# Fitting a minibinder to a START-like domain

A tryptophan sits on a strand of a START-like domain-containing protein from Prevotellaceae, at a site otherwise rich in aspartates. What should a helical minibinder offer such a surface?

Target sequence: MSKQQVLIERELQSNSKDRIWSIISDTDKLSRWIADEIQEEGKKLHFIWGDLQSSHDSRMATIAKKVKYHYIRLKWTDEEDPNAFLELRMEKSSISDNYVLFITDFAEPDDIDTMEDLWADNLDRLHQFSGL

Starting binder: MKEFSREEVEKMRRVIRLILHSPRAIFYALRVLRKILDPDEYRAVKDALRSVRGDPEALRRFLRSLLDVVDEYLERLEEEEER

The predicted pose of the binder on its target:
Amino acid sequence: MSKQQVLIERELQSNSKDRIWSIISDTDKLSRWIADEIQEEGKKLHFIWGDLQSSHDSRMATIAKKVKYHYIRLKWTDEEDPNAFLELRMEKSSISDNYVLFITDFAEPDDIDTMEDLWADNLDRLHQFSGL
Amino acid sequence: MKEFSREEVEKMRRVIRLILHSPRAIFYALRVLRKILDPDEYRAVKDALRSVRGDPEALRRFLRSLLDVVDEYLERLEEEEER
Repeated sequence: MSKQQVLIERELQSNSKDRIWSIISDTDKLSRWIADEIQEEGKKLHFIWGDLQSSHDSRMATIAKKVKYHYIRLKWTDEEDPNAFLELRMEKSSISDNYVLFITDFAEPDDIDTMEDLWADNLDRLHQFSGL
Repeated sequence: MKEFSREEVEKMRRVIRLILHSPRAIFYALRVLRKILDPDEYRAVKDALRSVRGDPEALRRFLRSLLDVVDEYLERLEEEEER
């Protein structure tokens, strides 16, 4: 069964392209809102949840494409749907001059609600640590 | 009523404990549970987790009650293996 695309968007409170690019592309910054730790090795990102010393689990992604100041696209190495990816994209709003973060992810139809909850929680963490 | 293997029950215990340590892991844990539970069981657990995840105390109580069920299941399997 093919997964469905889920698009989440959040206007961020900044017009700084460097600031926004860092929160979607810098693994130290990503580990403040998407995972508990992210380890980068070449084009591979190792996402870790939990505590490495006790209970944790992980998921590996490959950086499929990275276009500075625009987007980073990841593919999970355990993903069976060839059309599925995770993408974090930044675009400047022509109305507010602030950046809008567009998140594209993929979920089974009966898990779309859970994925929307996941990204809402992640974006709340982004706001908590960065003010954005 | 589905019977679970020891491996499946131990994996369920592991992912439930993961959420207790890191609520961010809920989606990852649900991905694992989807492979183990039948569709009705999965929906029930998913709906329960979604209903409590915004309340840290309720989430912890629910997860601990699930661990109790899982631990009792593991005890039953151990008793059957010793027979």

Every structure and outcome here comes from computational prediction, not measurement. Each variant makes one or more swaps in the reference, the best binder so far.

## The central strands and the acidic helix

On binder helix 2, A25 rests against that tryptophan, target W49, while R34 touches target E108 and forms salt bridges with D110 and D111. Is A25D+R34N neutral for binding? No, it is predicted to be very detrimental, and no reliable pose emerges. Adding negative charge and removing positive charge may both hurt near acidic residues, but this pair cannot separate the effects.

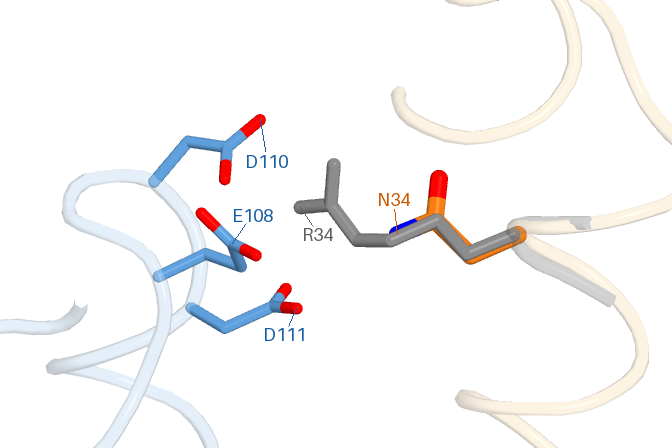
R34N laid onto the reference pose, with the old side chain gray, the new one orange, and target E108, D110 and D111 blue. Only one of the repeated predictions is pictured each time, with dashes for its possible hydrogen bonds; some don't hold up in repeat predictions, and the text doesn't count them.

R14, on binder helix 1, pairs with target D57. Should R14M enhance or reduce affinity? It is expected to reduce it. Uncharged methionine finds no lasting contact, so the missing attraction is a likely cause.

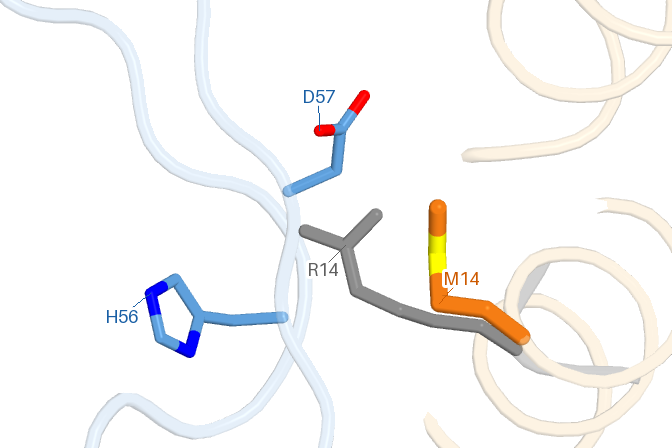
R14M beside target H56 and D57.

Binder Y28, on helix 2, lies against target D57 and hydrogen-bonds to it. What would you expect from Y28R? Expect weaker binding. Arginine reaches target W49, D57 and the S58 backbone, but also approaches the positive R59, while binder R14 loses its salt bridge. Repulsion and competition may outweigh the new contacts.

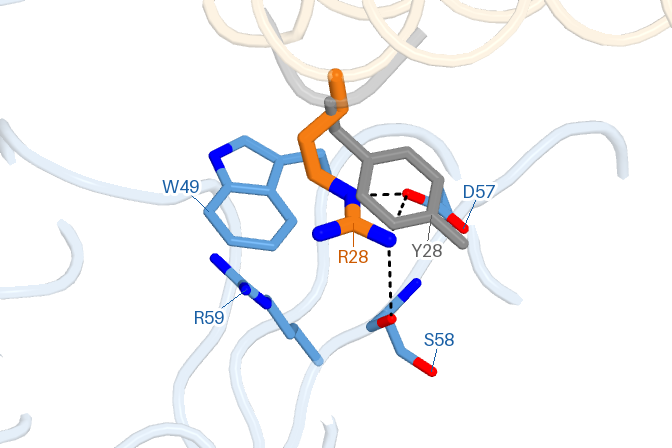
Y28R among target W49, D57, S58 and R59.

Back on helix 1, binder R14 pairs with target D57, while R17 only grazes target S55. Does R14N+R17S outperform the reference? No, it is predicted to underperform. Serine still grazes S55, and asparagine has no stable partner. This echoes R14M, though the second swap may contribute.

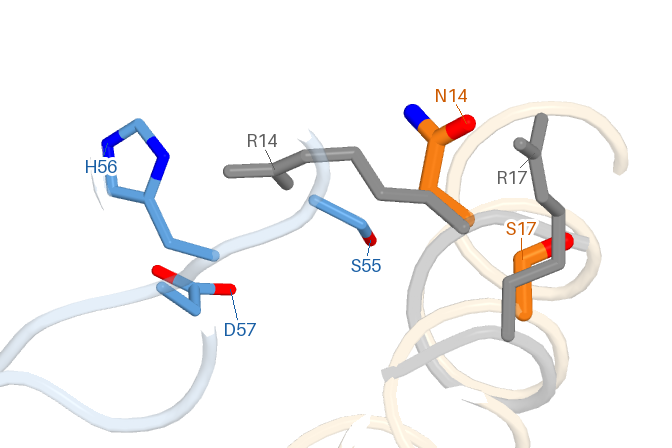
R14N+R17S near target S55, H56 and D57.

On helix 3, binder R53 forms salt bridges with target D117 and D121. Does R53K improve binding? No, predicted binding is on a par, so the starting design remains the reference. Lysine keeps the D121 bridge, suggesting that either positive side chain serves.

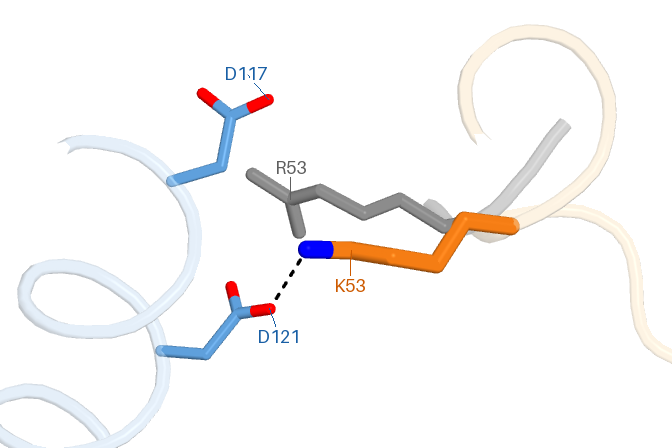
R53K facing target D117 and D121.

Return to binder Y28 and its hydrogen bond to target D57. Is Y28N a neutral change? No, it is predicted to be beneficial, and becomes the reference. Asparagine settles against target W49, and packing shifts elsewhere. A compact, uncharged amide may fit here better than a ring or a positive charge.

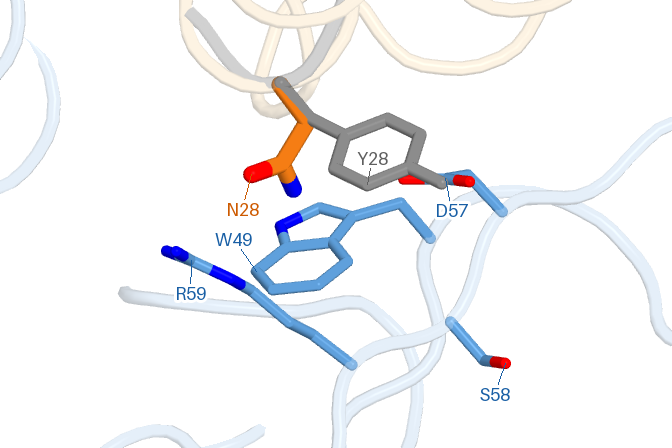
Y28N with target W49, D57, S58 and R59.

With binder N28 against target W49, should N28Q raise or lower affinity? It is expected to raise it, and the swap is kept. Glutamine still touches W49, while binder R50 gains a hydrogen bond to target T114. Extra reach may help, though the local contacts do not explain the gain.

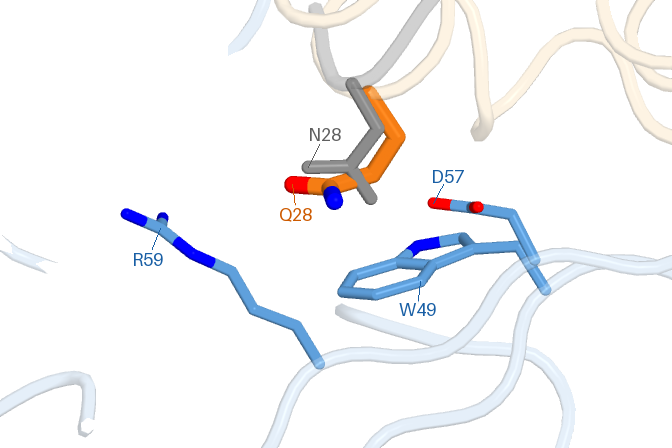
N28Q with target W49, D57 and R59.

## Around target D111 and D36

Binder Y42, on helix 3, leans on target D111 and hydrogen-bonds to it. What would you expect from Y42Q? Expect much weaker binding, with no dependable pose. Glutamine can also donate hydrogen bonds, so the ring's reach and rigidity probably matter.

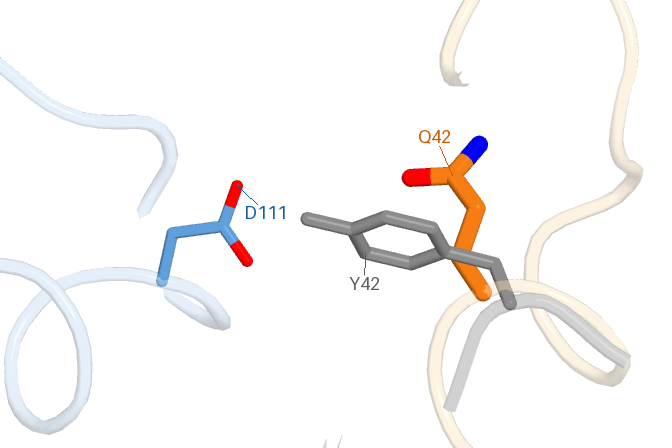
Y42Q laid onto the reference pose beside target D111.

On helix 2, binder R34 engages target E108, D110 and D111. Is it fair to say that R34G beats the reference? No, it falls far short in the prediction, and cannot be placed with confidence. Losing the salt bridges is a likely cause, and glycine may also loosen the helix.

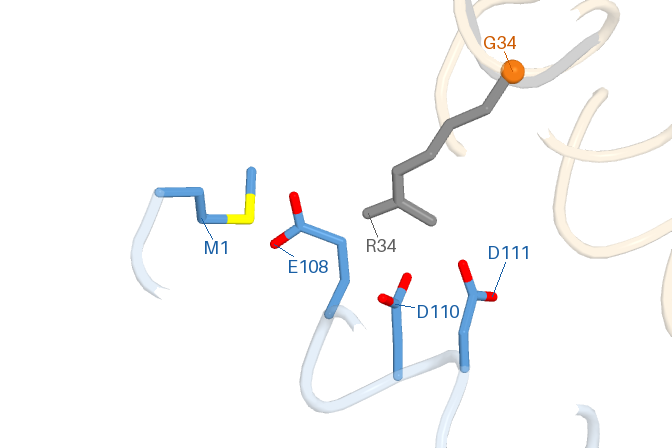
R34G laid onto the reference pose near target E108, D110 and D111.

Binder R24, early in helix 2, pairs with target D36 and bonds to the A35 backbone, close to the target's positive R125. Can you tell whether R24K improves binding? It does, by a large predicted margin, and becomes the reference. Lysine keeps both bonds, adds one to the target's S31 backbone and touches W33. Its smaller charged tip may suit the backbone oxygens while easing repulsion from R125.

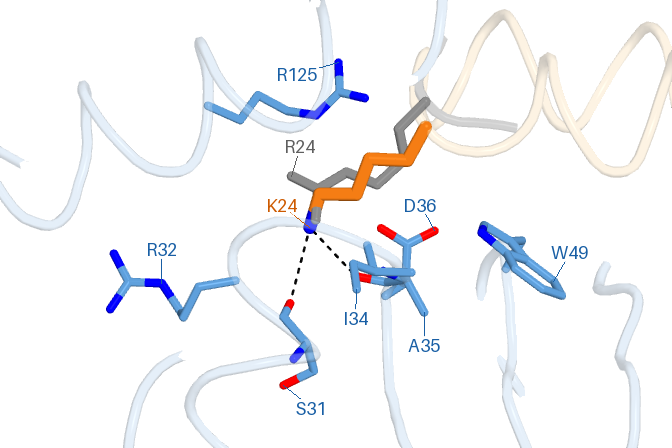
R24K among target S31, A35, D36 and R125.

## The loop beyond target W49

Binder R17, on helix 1, has no consistent partner in this reference. Is R17L neutral? Yes, predicted binding is about the same, and the swap is not kept. Leucine merely brushes target S55, probably adding little. Binder R14 loses its bonds to target H56 and D57 without evident cost, so its salt bridge may not always be needed.

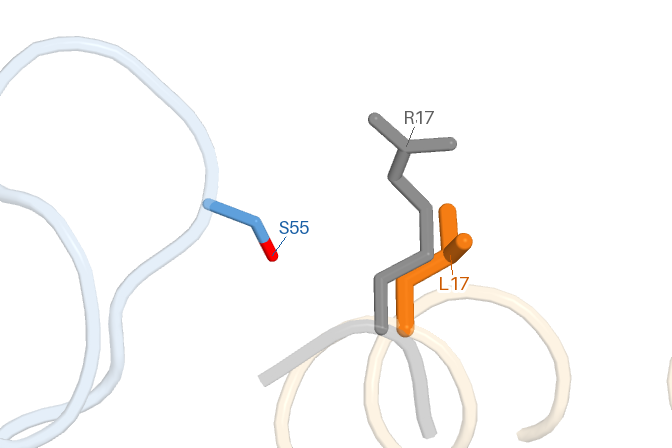
R17L beside target S55.

Binder L18, on helix 1, touches target H56 and D57, while A25, on helix 2, meets target W49. Should L18V+A25G enhance or reduce affinity? It is expected to enhance it, and both swaps carry forward. Valine contacts target W49, G50 and H56, while glycine hardly reaches W49. Binder R17 gains a hydrogen bond to target S55, and binder H21 meets target D51. Smaller side chains may let helix 1 sit closer, but neither swap can take the credit alone.

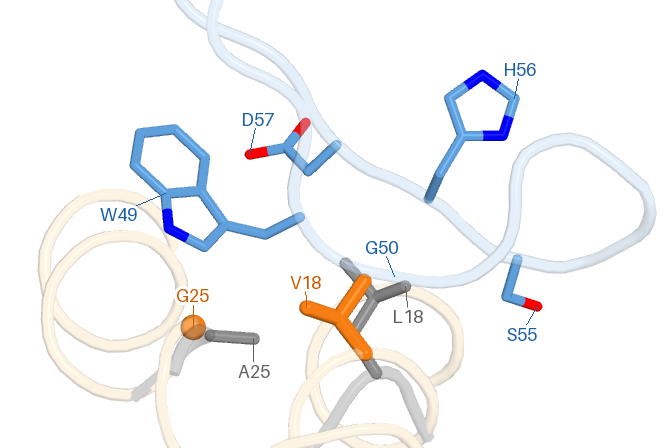
L18V+A25G with target W49, G50, S55, H56 and D57.

S22, in the loop between binder helices 1 and 2, hydrogen-bonds to target D36. What would you expect from S22R? Expect weaker binding. Arginine forms a salt bridge with D36 and touches target G50, but binder V18 and H21 lose their packing against G50. Its bulk probably crowds those neighbors.

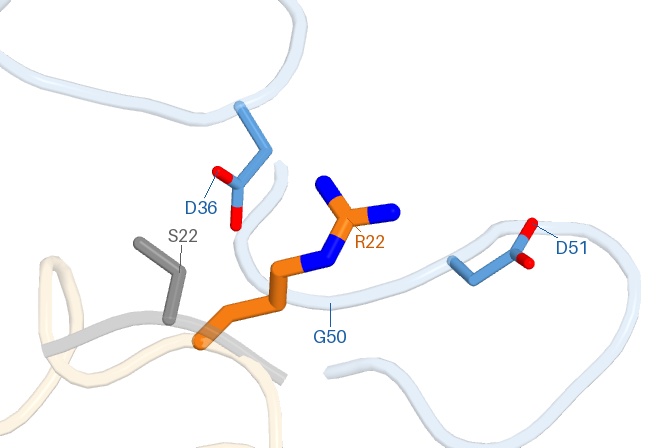
S22R near target D36, G50 and D51.

## The acidic helix and the neighboring strands

Consider binder R34 again, on helix 2, bridging to target D110 and D111. Does R34Y outperform the reference? No, it is predicted to do far worse, with no trustworthy pose. Since a large side chain fails as glycine does, positive charge looks like the missing ingredient.

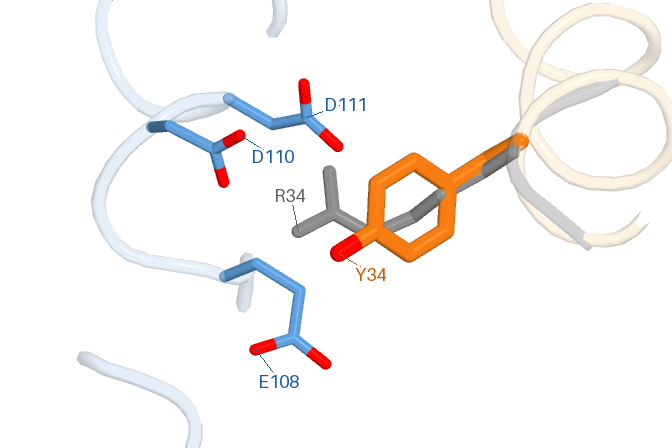
R34Y laid onto the reference pose by target E108, D110 and D111.

Binder F27, also on helix 2, lies across target D111, M115 and L118. Does F27T improve binding? No, computed binding is about level, and phenylalanine stays. Threonine only skims L118, and binder S22 loses its bond to target D36. The ring apparently contributes less than its contacts suggest.

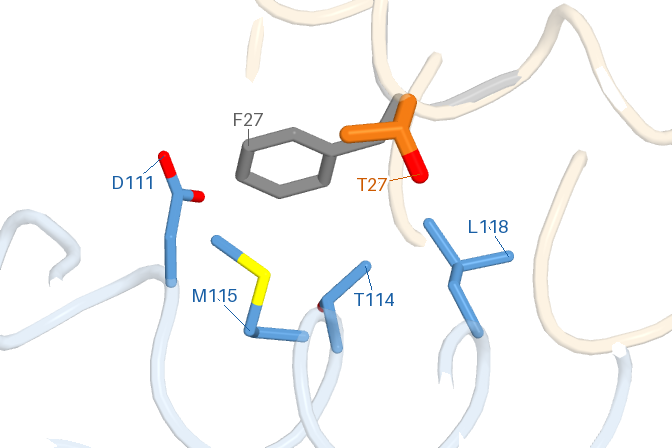
F27T facing target D111, T114, M115 and L118.

On helix 3, binder K46 pairs with target D111, bonds to the D110 backbone and touches T114. Is K46Y neutral? No, it is predicted to be strongly detrimental. The binder adopts a different pose, with tyrosine at target G50, D51 and S55. Lysine's charge probably helps anchor the original arrangement.

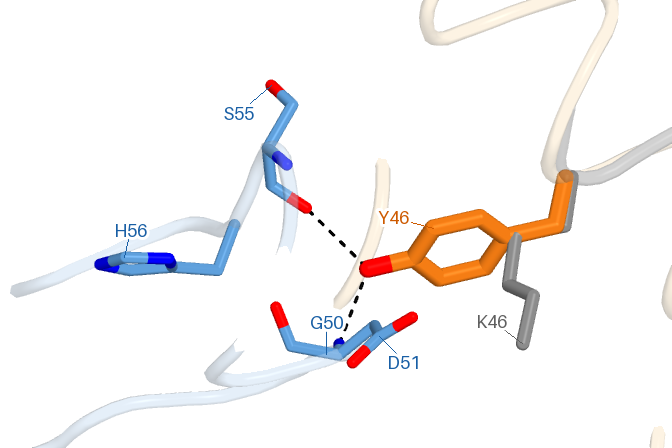
K46Y near target G50, D51, S55 and H56, with the old binder laid onto the new pose.

On helix 2, binder Q28 now touches target W49 and bonds to D57 and the S58 backbone, while binder R34 holds target D110 and D111. Should Q28L+R34W raise or lower affinity? It is expected to lower it sharply, leaving no convincing pose. Losing R34 could suffice, given the single swaps there, so leucine's own effect remains unknown.

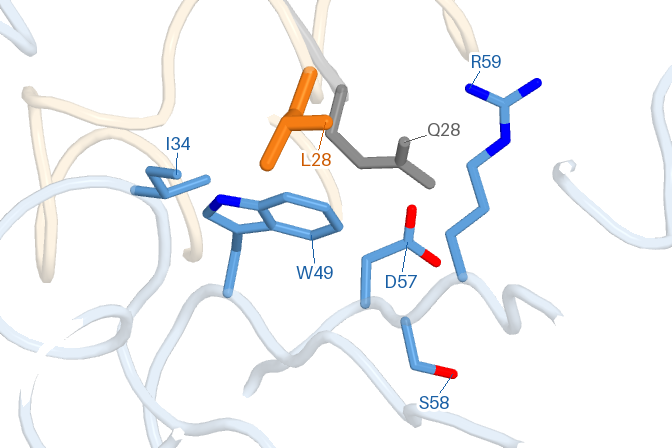
Q28L laid onto the reference pose among target W49, D57, S58 and R59.

## The whole interface

The best design carries L18V+R24K+A25G+Y28Q. It is predicted to bind far better than the start, with a confidently modelled interface.

Final binder: MKEFSREEVEKMRRVIRVILHSPKGIFQALRVLRKILDPDEYRAVKDALRSVRGDPEALRRFLRSLLDVVDEYLERLEEEEER

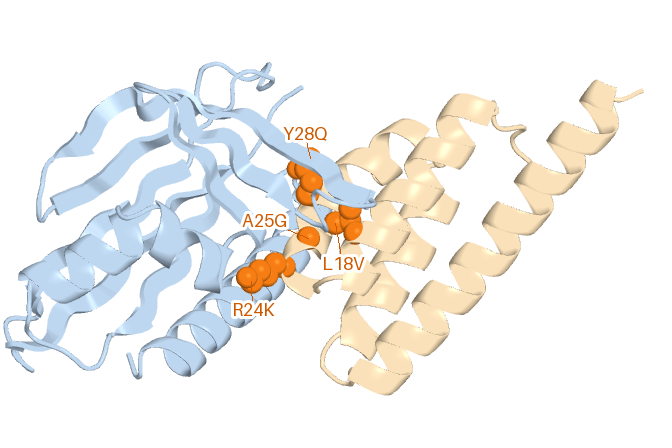
The final complex, with the target pale blue, the binder pale orange and the side chains that differ from the start as orange spheres.

So what does this target want? The predictions favor an anchor around target D110 and D111, built from binder R34, Y42 and K46: positive side chains alongside an aromatic hydrogen-bond donor. Every variant that replaces one of them fares far worse.

Along the strands, they favor a precise fit: lysine at binder position 24 for target D36 and nearby backbone oxygens, and an uncharged amide, preferably glutamine, at 28 beside target W49. They also favor a small serine at 22, valine and glycine together at 18 and 25, and arginine at 14. Binder positions 17, 27 and 53 tolerate the single swaps tried.

Finally, the predictions argue against adding arginine simply because the target is acidic. At binder positions 22 and 28 it forms a salt bridge, yet neighboring contacts are lost and predicted binding falls.